Researcher: The target is an Hpt domain-containing protein from Azonexus sp.

Target sequence: MPTPSETPSPADLPQVDLSDLQATLGQEAKRIIPIVLDSFLKESAGYIAALEAAQDLETCTRFVHNLKSSSATLGVMHFSALCKEAEKVARSGDEAGFRKLAAGLIEAYGAVRQAVTAELEAMRSAQ

Starting binder: MSRLAERLLRLAEEEDNDEEAVEAIEDFLDNPFIRRVFLLLLRFNRRGGLNGKEIIKKFLKLI

A model of the two together, with the target as the first chain:
């Protein structure tokens, strides 16, 4: 059974693909990307906390939409796809299905947070 | 090029009442992270001689 797939260690973090962001920012990428990563960590934690608190469906739908877009901007595409699926289910009116998917987002977020934090630390150290 | 990128670029080039463009702007404004990325892009690309349309285009391609 491939779950977890081929038994990747807990240290097998999701990919953070900054290439599009780097290309967009050009010469300023090294200066700006640490600010962007830090902003993502702060704001995404708030969205996840709202999911953990089981806030109303309309609010949670907006928050998973924002997580989808923010994750995609950093090239965290698997997590972004999970957010997209949760958003779709929420908009269909299936709150029970949404809450199951939201629990999956909460569980997956720990690895996303670690991956983005590691990238931020790597960039700050590469002075 | 993202749908939001195209809609904001059109808004920057012309007056228009396109409900789709307004929706895209509202989605942009409801995400503080995306707003911050835009403002950082704006602040730092003005030094490179990029005009507002070029900065908006770069931002919209990103998201």
């Amino acid at each position: 059974m491939p779950t977890p797939s081929e038994t990747p260690s807990p240290a097998d973090l999701p990919q953070v693909d900054l290439s599009d962001l780097q290309a967009t920012l050009g010469q300023e990428a090294k200066r700006i990307i640490p600010i962007v990563l830090d902003s993502f960590l702060k704001e995404s934690a708030g969205y996840i906390a709202a999911l953990e608190a089981a806030q109303d469906l309309e609010t949670c739908t907006r928050f998973v939409h924002n997580l989808k877009s923010s994750s995609a901007t950093l090239g965290v595409m698997h997590f972004s796809a999970l957010c997209k699926e949760a958003e779709k289910v929420a908009r269909s009116g299936d709150e029970a299905g949404f809450r199951k998917l939201a629990a999956g987002l909460i569980e997956a977020y720990g690895a996303v947070r670690q991956a983005v934090t590691a990238e931020l630390e790597a960039m700050r150290s590469a002075q | 090029m993202s749908r939001l990128a195209e809609r904001l670029l059109r808004l920057a080039e012309e007056e228009d009442n396109d409900e789709e463009a307004v929706e895209a702007i509202e989605d942009f404004l409801d995400n503080p992270f995306i707003r911050r990325v835009f403002l950082l892009l704006l602040r730092f690309n003005r030094r490179g001689g990029l005009n507002g349309k070029e900065i908006i285009k770069k931002f919209l391609k990103l998201i």

Modeller: All structures and outcomes here are computed, with effects judged from interface scores rather than measured in experiments.

Researcher: What does changing binder aspartate 30 to serine do?

Modeller: The mutant ranks about the same, so the starting design remains the incumbent. Asp30, in a loop, hydrogen-bonds to target Asn66 through the backbone, while serine only grazes target His65 and Asn66. That bond seems dispensable.

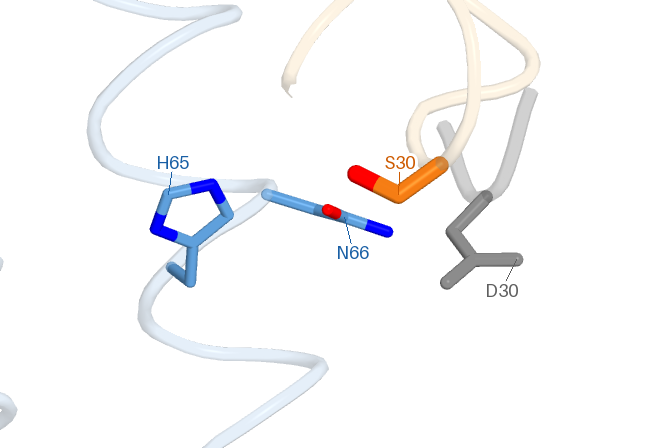
Aspartate 30 to serine near target His65 and Asn66, with the old side chain gray, the new one orange and target residues blue. These views use one predicted model apiece and draw its polar contacts as dashes; the text goes by what most predictions agree on, which may be fewer bonds.

Researcher: And isoleucine 63 to threonine?

Modeller: Predicted affinity is essentially unchanged, and the edit is left out. This terminal residue goes from brushing target Thr73 to making no stable contact. Binder Leu62 also leaves Thr73, and binder Arg47 nears the like-charged target Arg31, at no evident cost.

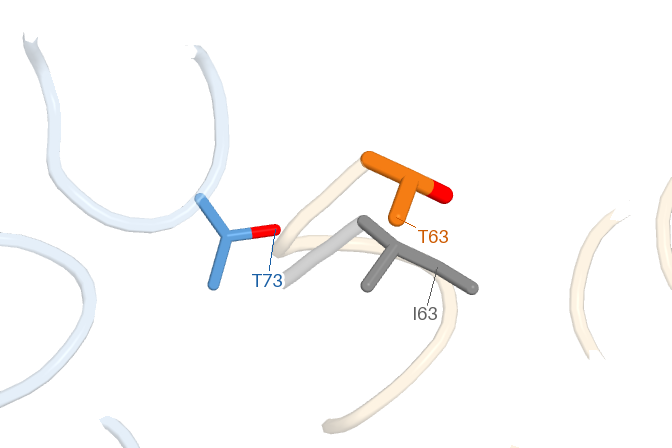
Isoleucine 63 to threonine, with target Thr73.

Researcher: How about asparagine 45 to phenylalanine, in helix 3?

Modeller: It is predicted to bind more tightly and becomes the incumbent. Asn45 has no lasting contact, whereas the ring rests against target Leu25, Glu28 and Ile32. Covering the nonpolar leucine and isoleucine probably outweighs binder Leu62 slipping off target Asp20 and Thr73.

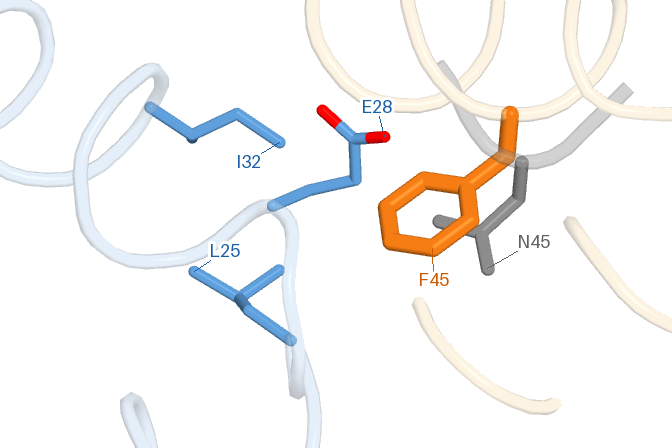
Asparagine 45 to phenylalanine, with target Leu25, Glu28 and Ile32.

Researcher: What about asparagine 31 to serine, leucine 40 to methionine and lysine 58 to glutamine together?

Modeller: The mutant ranks far worse and is discarded. In the incumbent, Asn31 lies against target Asn66, Leu40 against target Ile32 and Ile35, and Lys58 against target Thr24, hydrogen-bonding to its backbone. The mutant has no reliable placement on the target, and no single edit can be blamed.

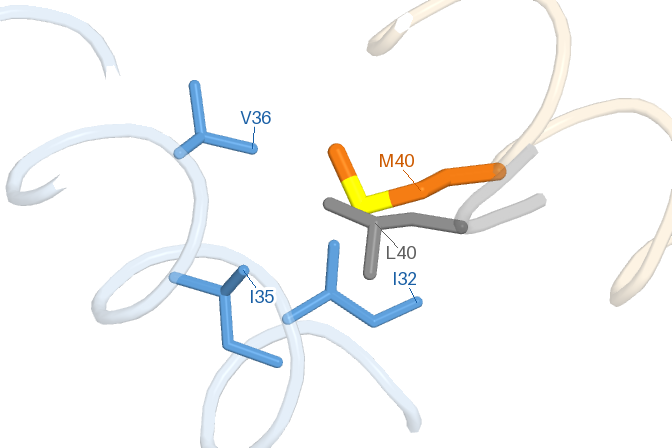
Leucine 40 to methionine, with target Ile32, Ile35 and Val36.

Researcher: And leucine 62 to phenylalanine, in helix 4?

Modeller: It is inferior by the score, so leucine stays. Leu62 sits against target Leu21 and Thr24. With the bulkier ring, the binding mode is too uncertain for contacts to explain the loss.

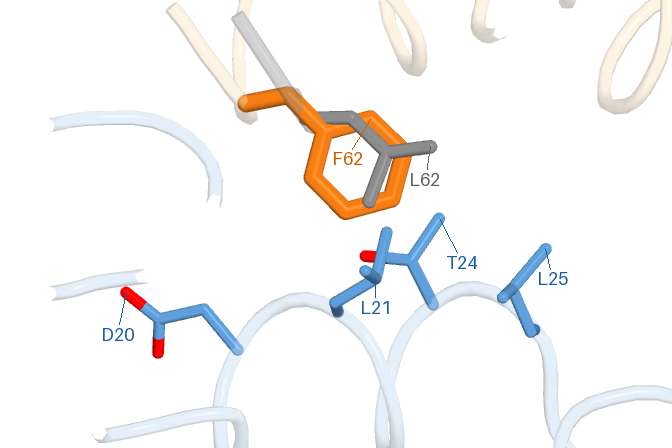
Leucine 62 to phenylalanine, with target Asp20, Leu21, Thr24 and Leu25.

Researcher: What happens with leucine 41 to methionine?

Modeller: Predicted affinity is higher, making this the incumbent. Leu41, in helix 3, now scarcely reaches target Leu25, but methionine settles against it, plausibly because it is longer and more flexible. The gain comes despite binder Glu23 losing a salt bridge to target Lys68 and binder Lys58 loosening from target Thr24.

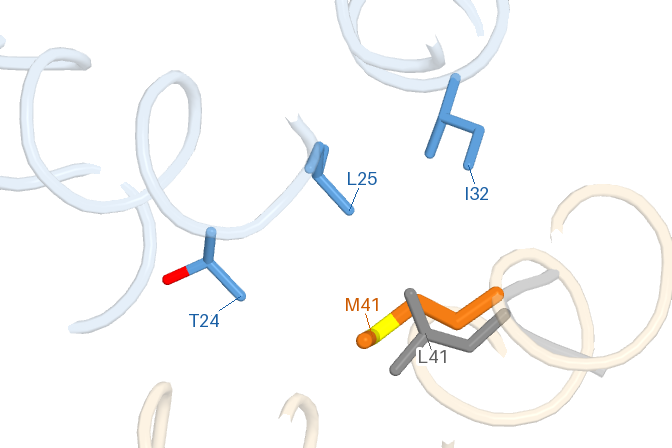
Leucine 41 to methionine, with target Thr24, Leu25 and Ile32.

Researcher: With Met41 in place, how does leucine 62 to phenylalanine fare?

Modeller: It ranks far worse and is dropped. The ring keeps leucine's contacts with target Leu21 and Thr24 and adds target Asp20 and Thr73. That wider reach does not explain the decline.

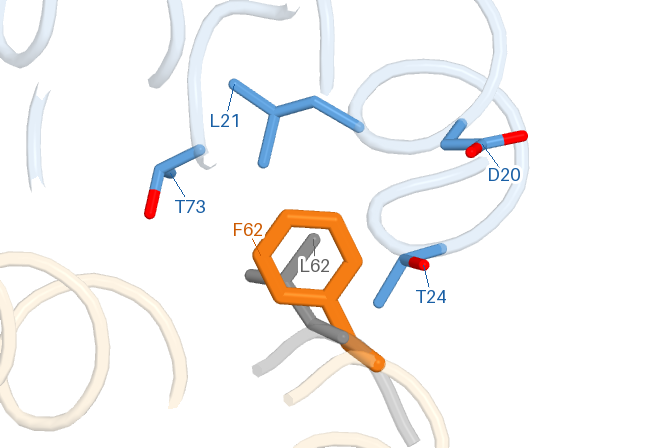
Leucine 62 to phenylalanine, with target Asp20, Leu21, Thr24 and Thr73.

Researcher: What of aspartate 27 to asparagine, aspartate 30 to histidine and phenylalanine 44 to tyrosine?

Modeller: They are level by the score, and the incumbent stands. Asn27, in helix 2, makes new hydrogen bonds to target His65 and Ser69. His30 turns a faint touch on target Asn66 into a backbone hydrogen bond. Tyr44 covers target Glu28, Arg31 and Ile32, as phenylalanine does. The new bonds may merely replace bonds to water.

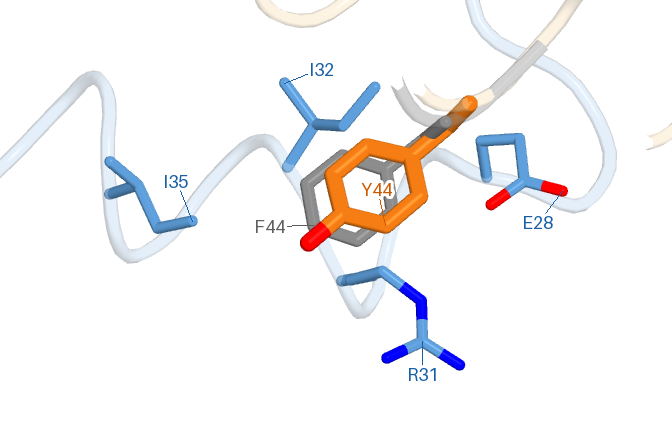
Phenylalanine 44 to tyrosine, with target Glu28, Arg31, Ile32 and Ile35.

Researcher: And isoleucine 34 to histidine, in helix 3?

Modeller: This is predicted to weaken binding, so it is set aside. Ile34 only skims target Thr73, while histidine hydrogen-bonds to it and leans on target Ser69. These contacts look suitable and leave the loss unexplained.

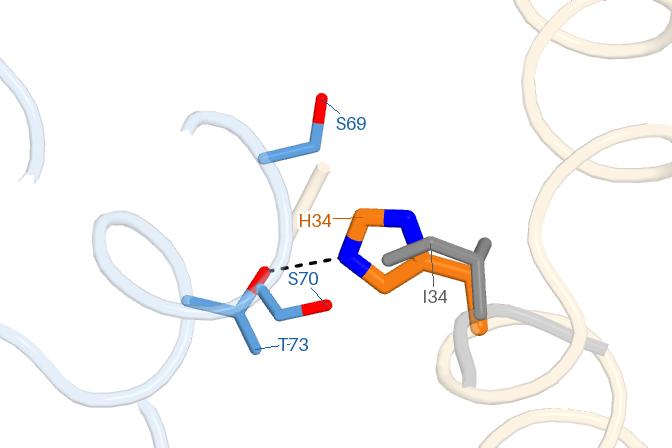
Isoleucine 34 to histidine, with target Ser69, Ser70 and Thr73.

Researcher: How about methionine 41 to alanine with lysine 58 to threonine?

Modeller: Predicted affinity is much lower, and neither is kept. Met41 covers target Leu25 and Lys58 lightly touches target Thr24, but the mutant finds no dependable pose. Alanine may be too short to reach Leu25, though the two edits cannot be separated.

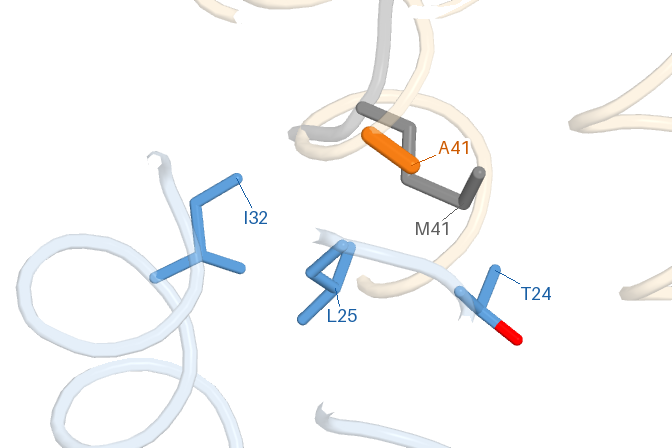
Methionine 41 to alanine, with target Thr24, Leu25 and Ile32.

Researcher: And phenylalanine 45 to tryptophan?

Modeller: It is far inferior by the score, so phenylalanine remains. Phe45 fits against target Leu25 and Glu28, whereas tryptophan leaves the binder's placement uncertain. The site may have room for a single ring but not a double one.

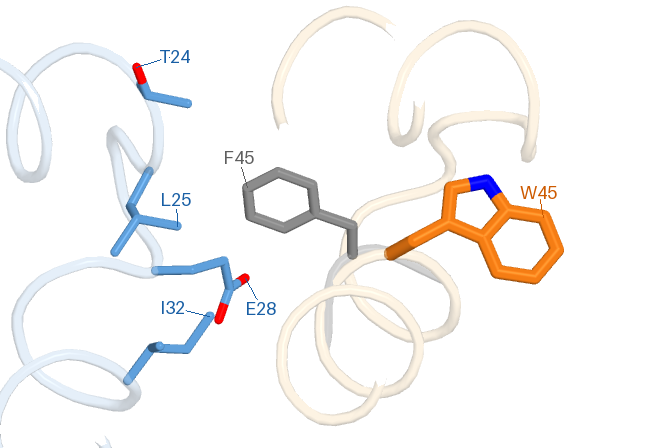
Phenylalanine 45 to tryptophan, laid onto the earlier design's pose, with target Thr24, Leu25, Glu28 and Ile32.

Researcher: What do isoleucine 25 to alanine and valine 37 to leucine do?

Modeller: The pair ranks better and joins the incumbent. Binder position 25, in helix 2, has no persistent target contact either way. Leu37, in helix 3, meets target Val36 as valine does, and binder Pro32 gains contact with target Glu43. Leucine may fill the space more fully, or alanine may adjust the binder's fold; neither is isolated.

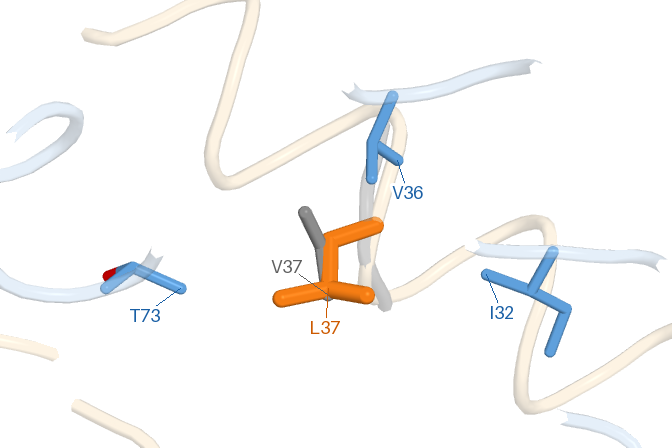
Valine 37 to leucine, with target Ile32, Val36 and Thr73.

Researcher: Then leucine 37 to glutamine?

Modeller: The mutant is predicted to bind much more weakly and is rejected. Leucine's contact with target Val36 gives way to an unresolved binding mode. A polar amide probably suits this greasy spot poorly, whereas valine and leucine both match it.

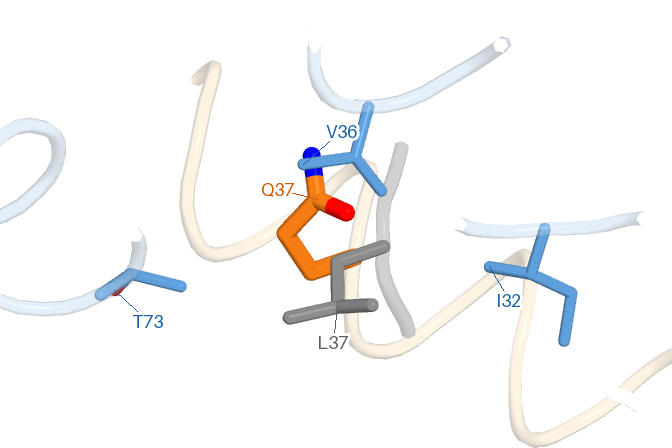
Leucine 37 to glutamine, with target Ile32, Val36 and Thr73.

Researcher: What does isoleucine 34 to histidine do alongside Ala25 and Leu37?

Modeller: Here it is superior by the score and is carried forward. Where isoleucine skims target Thr73, histidine hydrogen-bonds to it and nestles against both it and target Ser69. Binder Asn31 gains hydrogen bonds to target Ser69 and Ser70, while binder Pro32 and the Phe33 backbone lose contact with target Glu43. The same edit ranked worse earlier, so Ala25 and Leu37 may change how the binder meets this hydroxyl-rich patch.

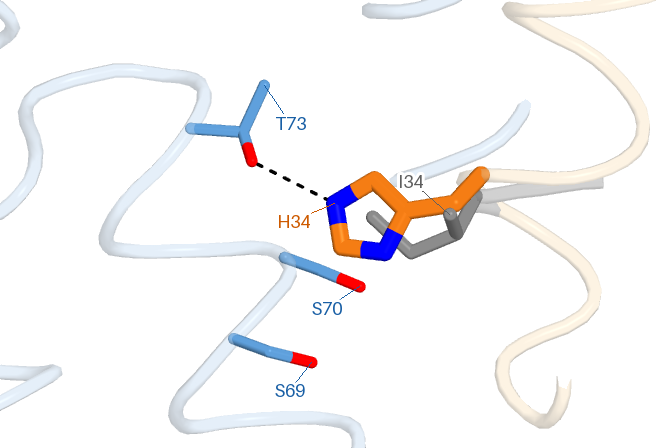
Isoleucine 34 to histidine, with target Ser69, Ser70 and Thr73.

Researcher: And leucine 40 to tyrosine?

Modeller: Predicted affinity holds steady, and the incumbent is retained. Tyrosine keeps leucine's contact with target Ile35 but loses target Ile32. Binder Arg36 gains a salt bridge to target Glu43 and binder Phe44 reaches Ile35, perhaps compensating.

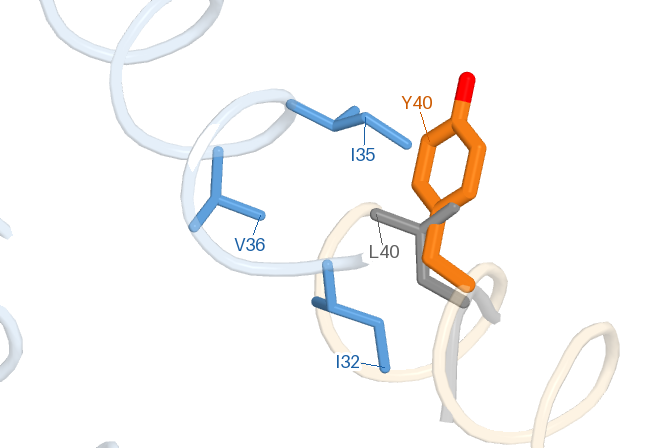
Leucine 40 to tyrosine, with target Ile32, Ile35 and Val36.

Researcher: How about lysine 58 to arginine with leucine 62 to phenylalanine?

Modeller: The mutant ranks worse and is not adopted. Arginine preserves lysine's hydrogen bond to the backbone of target Thr24. Phe62 adds target Thr73 to Leu21 and Thr24, and binder Leu37 also reaches Leu21. Nothing in these contacts accounts for the drop.

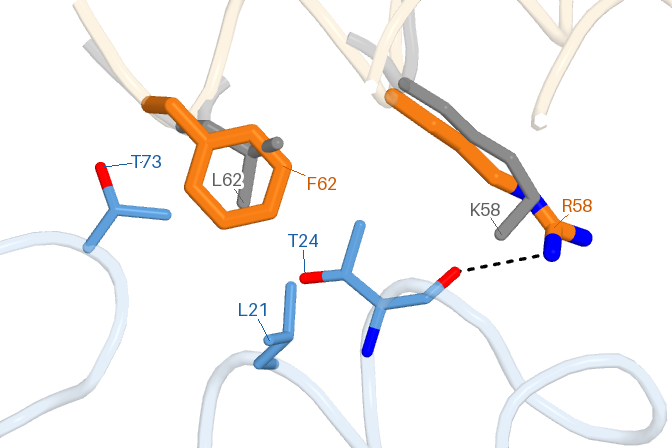
Lysine 58 to arginine and leucine 62 to phenylalanine, with target Leu21, Thr24 and Thr73.

Researcher: And glutamate 23 to arginine, leucine 40 to alanine and leucine 62 to phenylalanine?

Modeller: Together they are predicted to strengthen binding, giving a new incumbent. Binder position 23 makes no stable target contact before or after. Ala40 still meets target Ile32 and Ile35, and Phe62 extends from target Leu21 and Thr24 to Leu25 and Thr73. Binder Arg36 and Phe44 gain contact with Ile35, and binder Phe33 regains its backbone hydrogen bond to target Glu43. Hydrogen bonds are lost from binder Asp27 to target His65, and from binder Asn31 to target Ser69 and Ser70.

Phe62 ranked worse in every earlier setting, so its benefit, if any, depends on context. A smaller residue 40 might let the binder settle differently and accommodate the ring, but no edit can be credited alone.

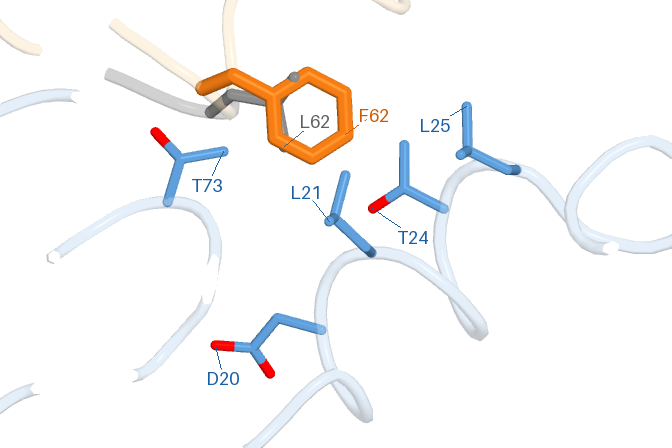
Leucine 62 to phenylalanine, with target Asp20, Leu21, Thr24, Leu25 and Thr73.

Researcher: Which design is best overall?

Modeller: That one, which ranks far better than the start and has a confidently predicted interface. It carries Arg23, Ala25, His34, Leu37, Ala40, Met41, Phe45 and Phe62.

Its sequence: MSRLAERLLRLAEEEDNDEEAVRAAEDFLDNPFHRRLFLAMLRFFRRGGLNGKEIIKKFLKFI

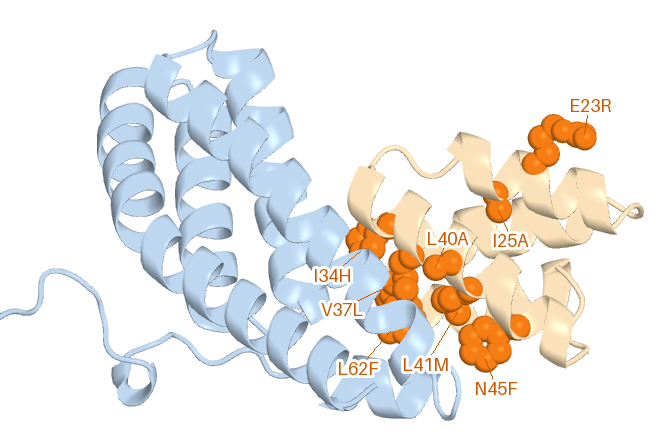
The final complex, with the target pale blue, the binder pale orange and side chains that differ from the start as orange spheres.

Researcher: What does this target want from a binder?

Modeller: The predictions favor a largely nonpolar face on helix 3. Binder Phe33, never varied, lies against target Val36, Phe40, Ser70, Thr73 and Leu74. Binder position 37 suits an aliphatic side chain against target Val36, and position 41 a long, flexible one against target Leu25. Single aromatic rings at binder positions 44 and 45 cover the area around target Glu28 and Ile32. Binder position 40 accepts different sizes, including alanine in the best design.

Around that face, binder Lys58 bonds to the backbone of target Thr24. Binder His34 beside target Ser69 and Thr73, and binder Phe62 over target Leu21 to Leu25, are favored only in combination with certain other edits.

The predictions argue against glutamine at binder position 37, tryptophan at 45, and shortening 41 and 58 together. They also give little reason to chase hydrogen bonds or contacts for their own sake, since several mutants gain them without ranking better.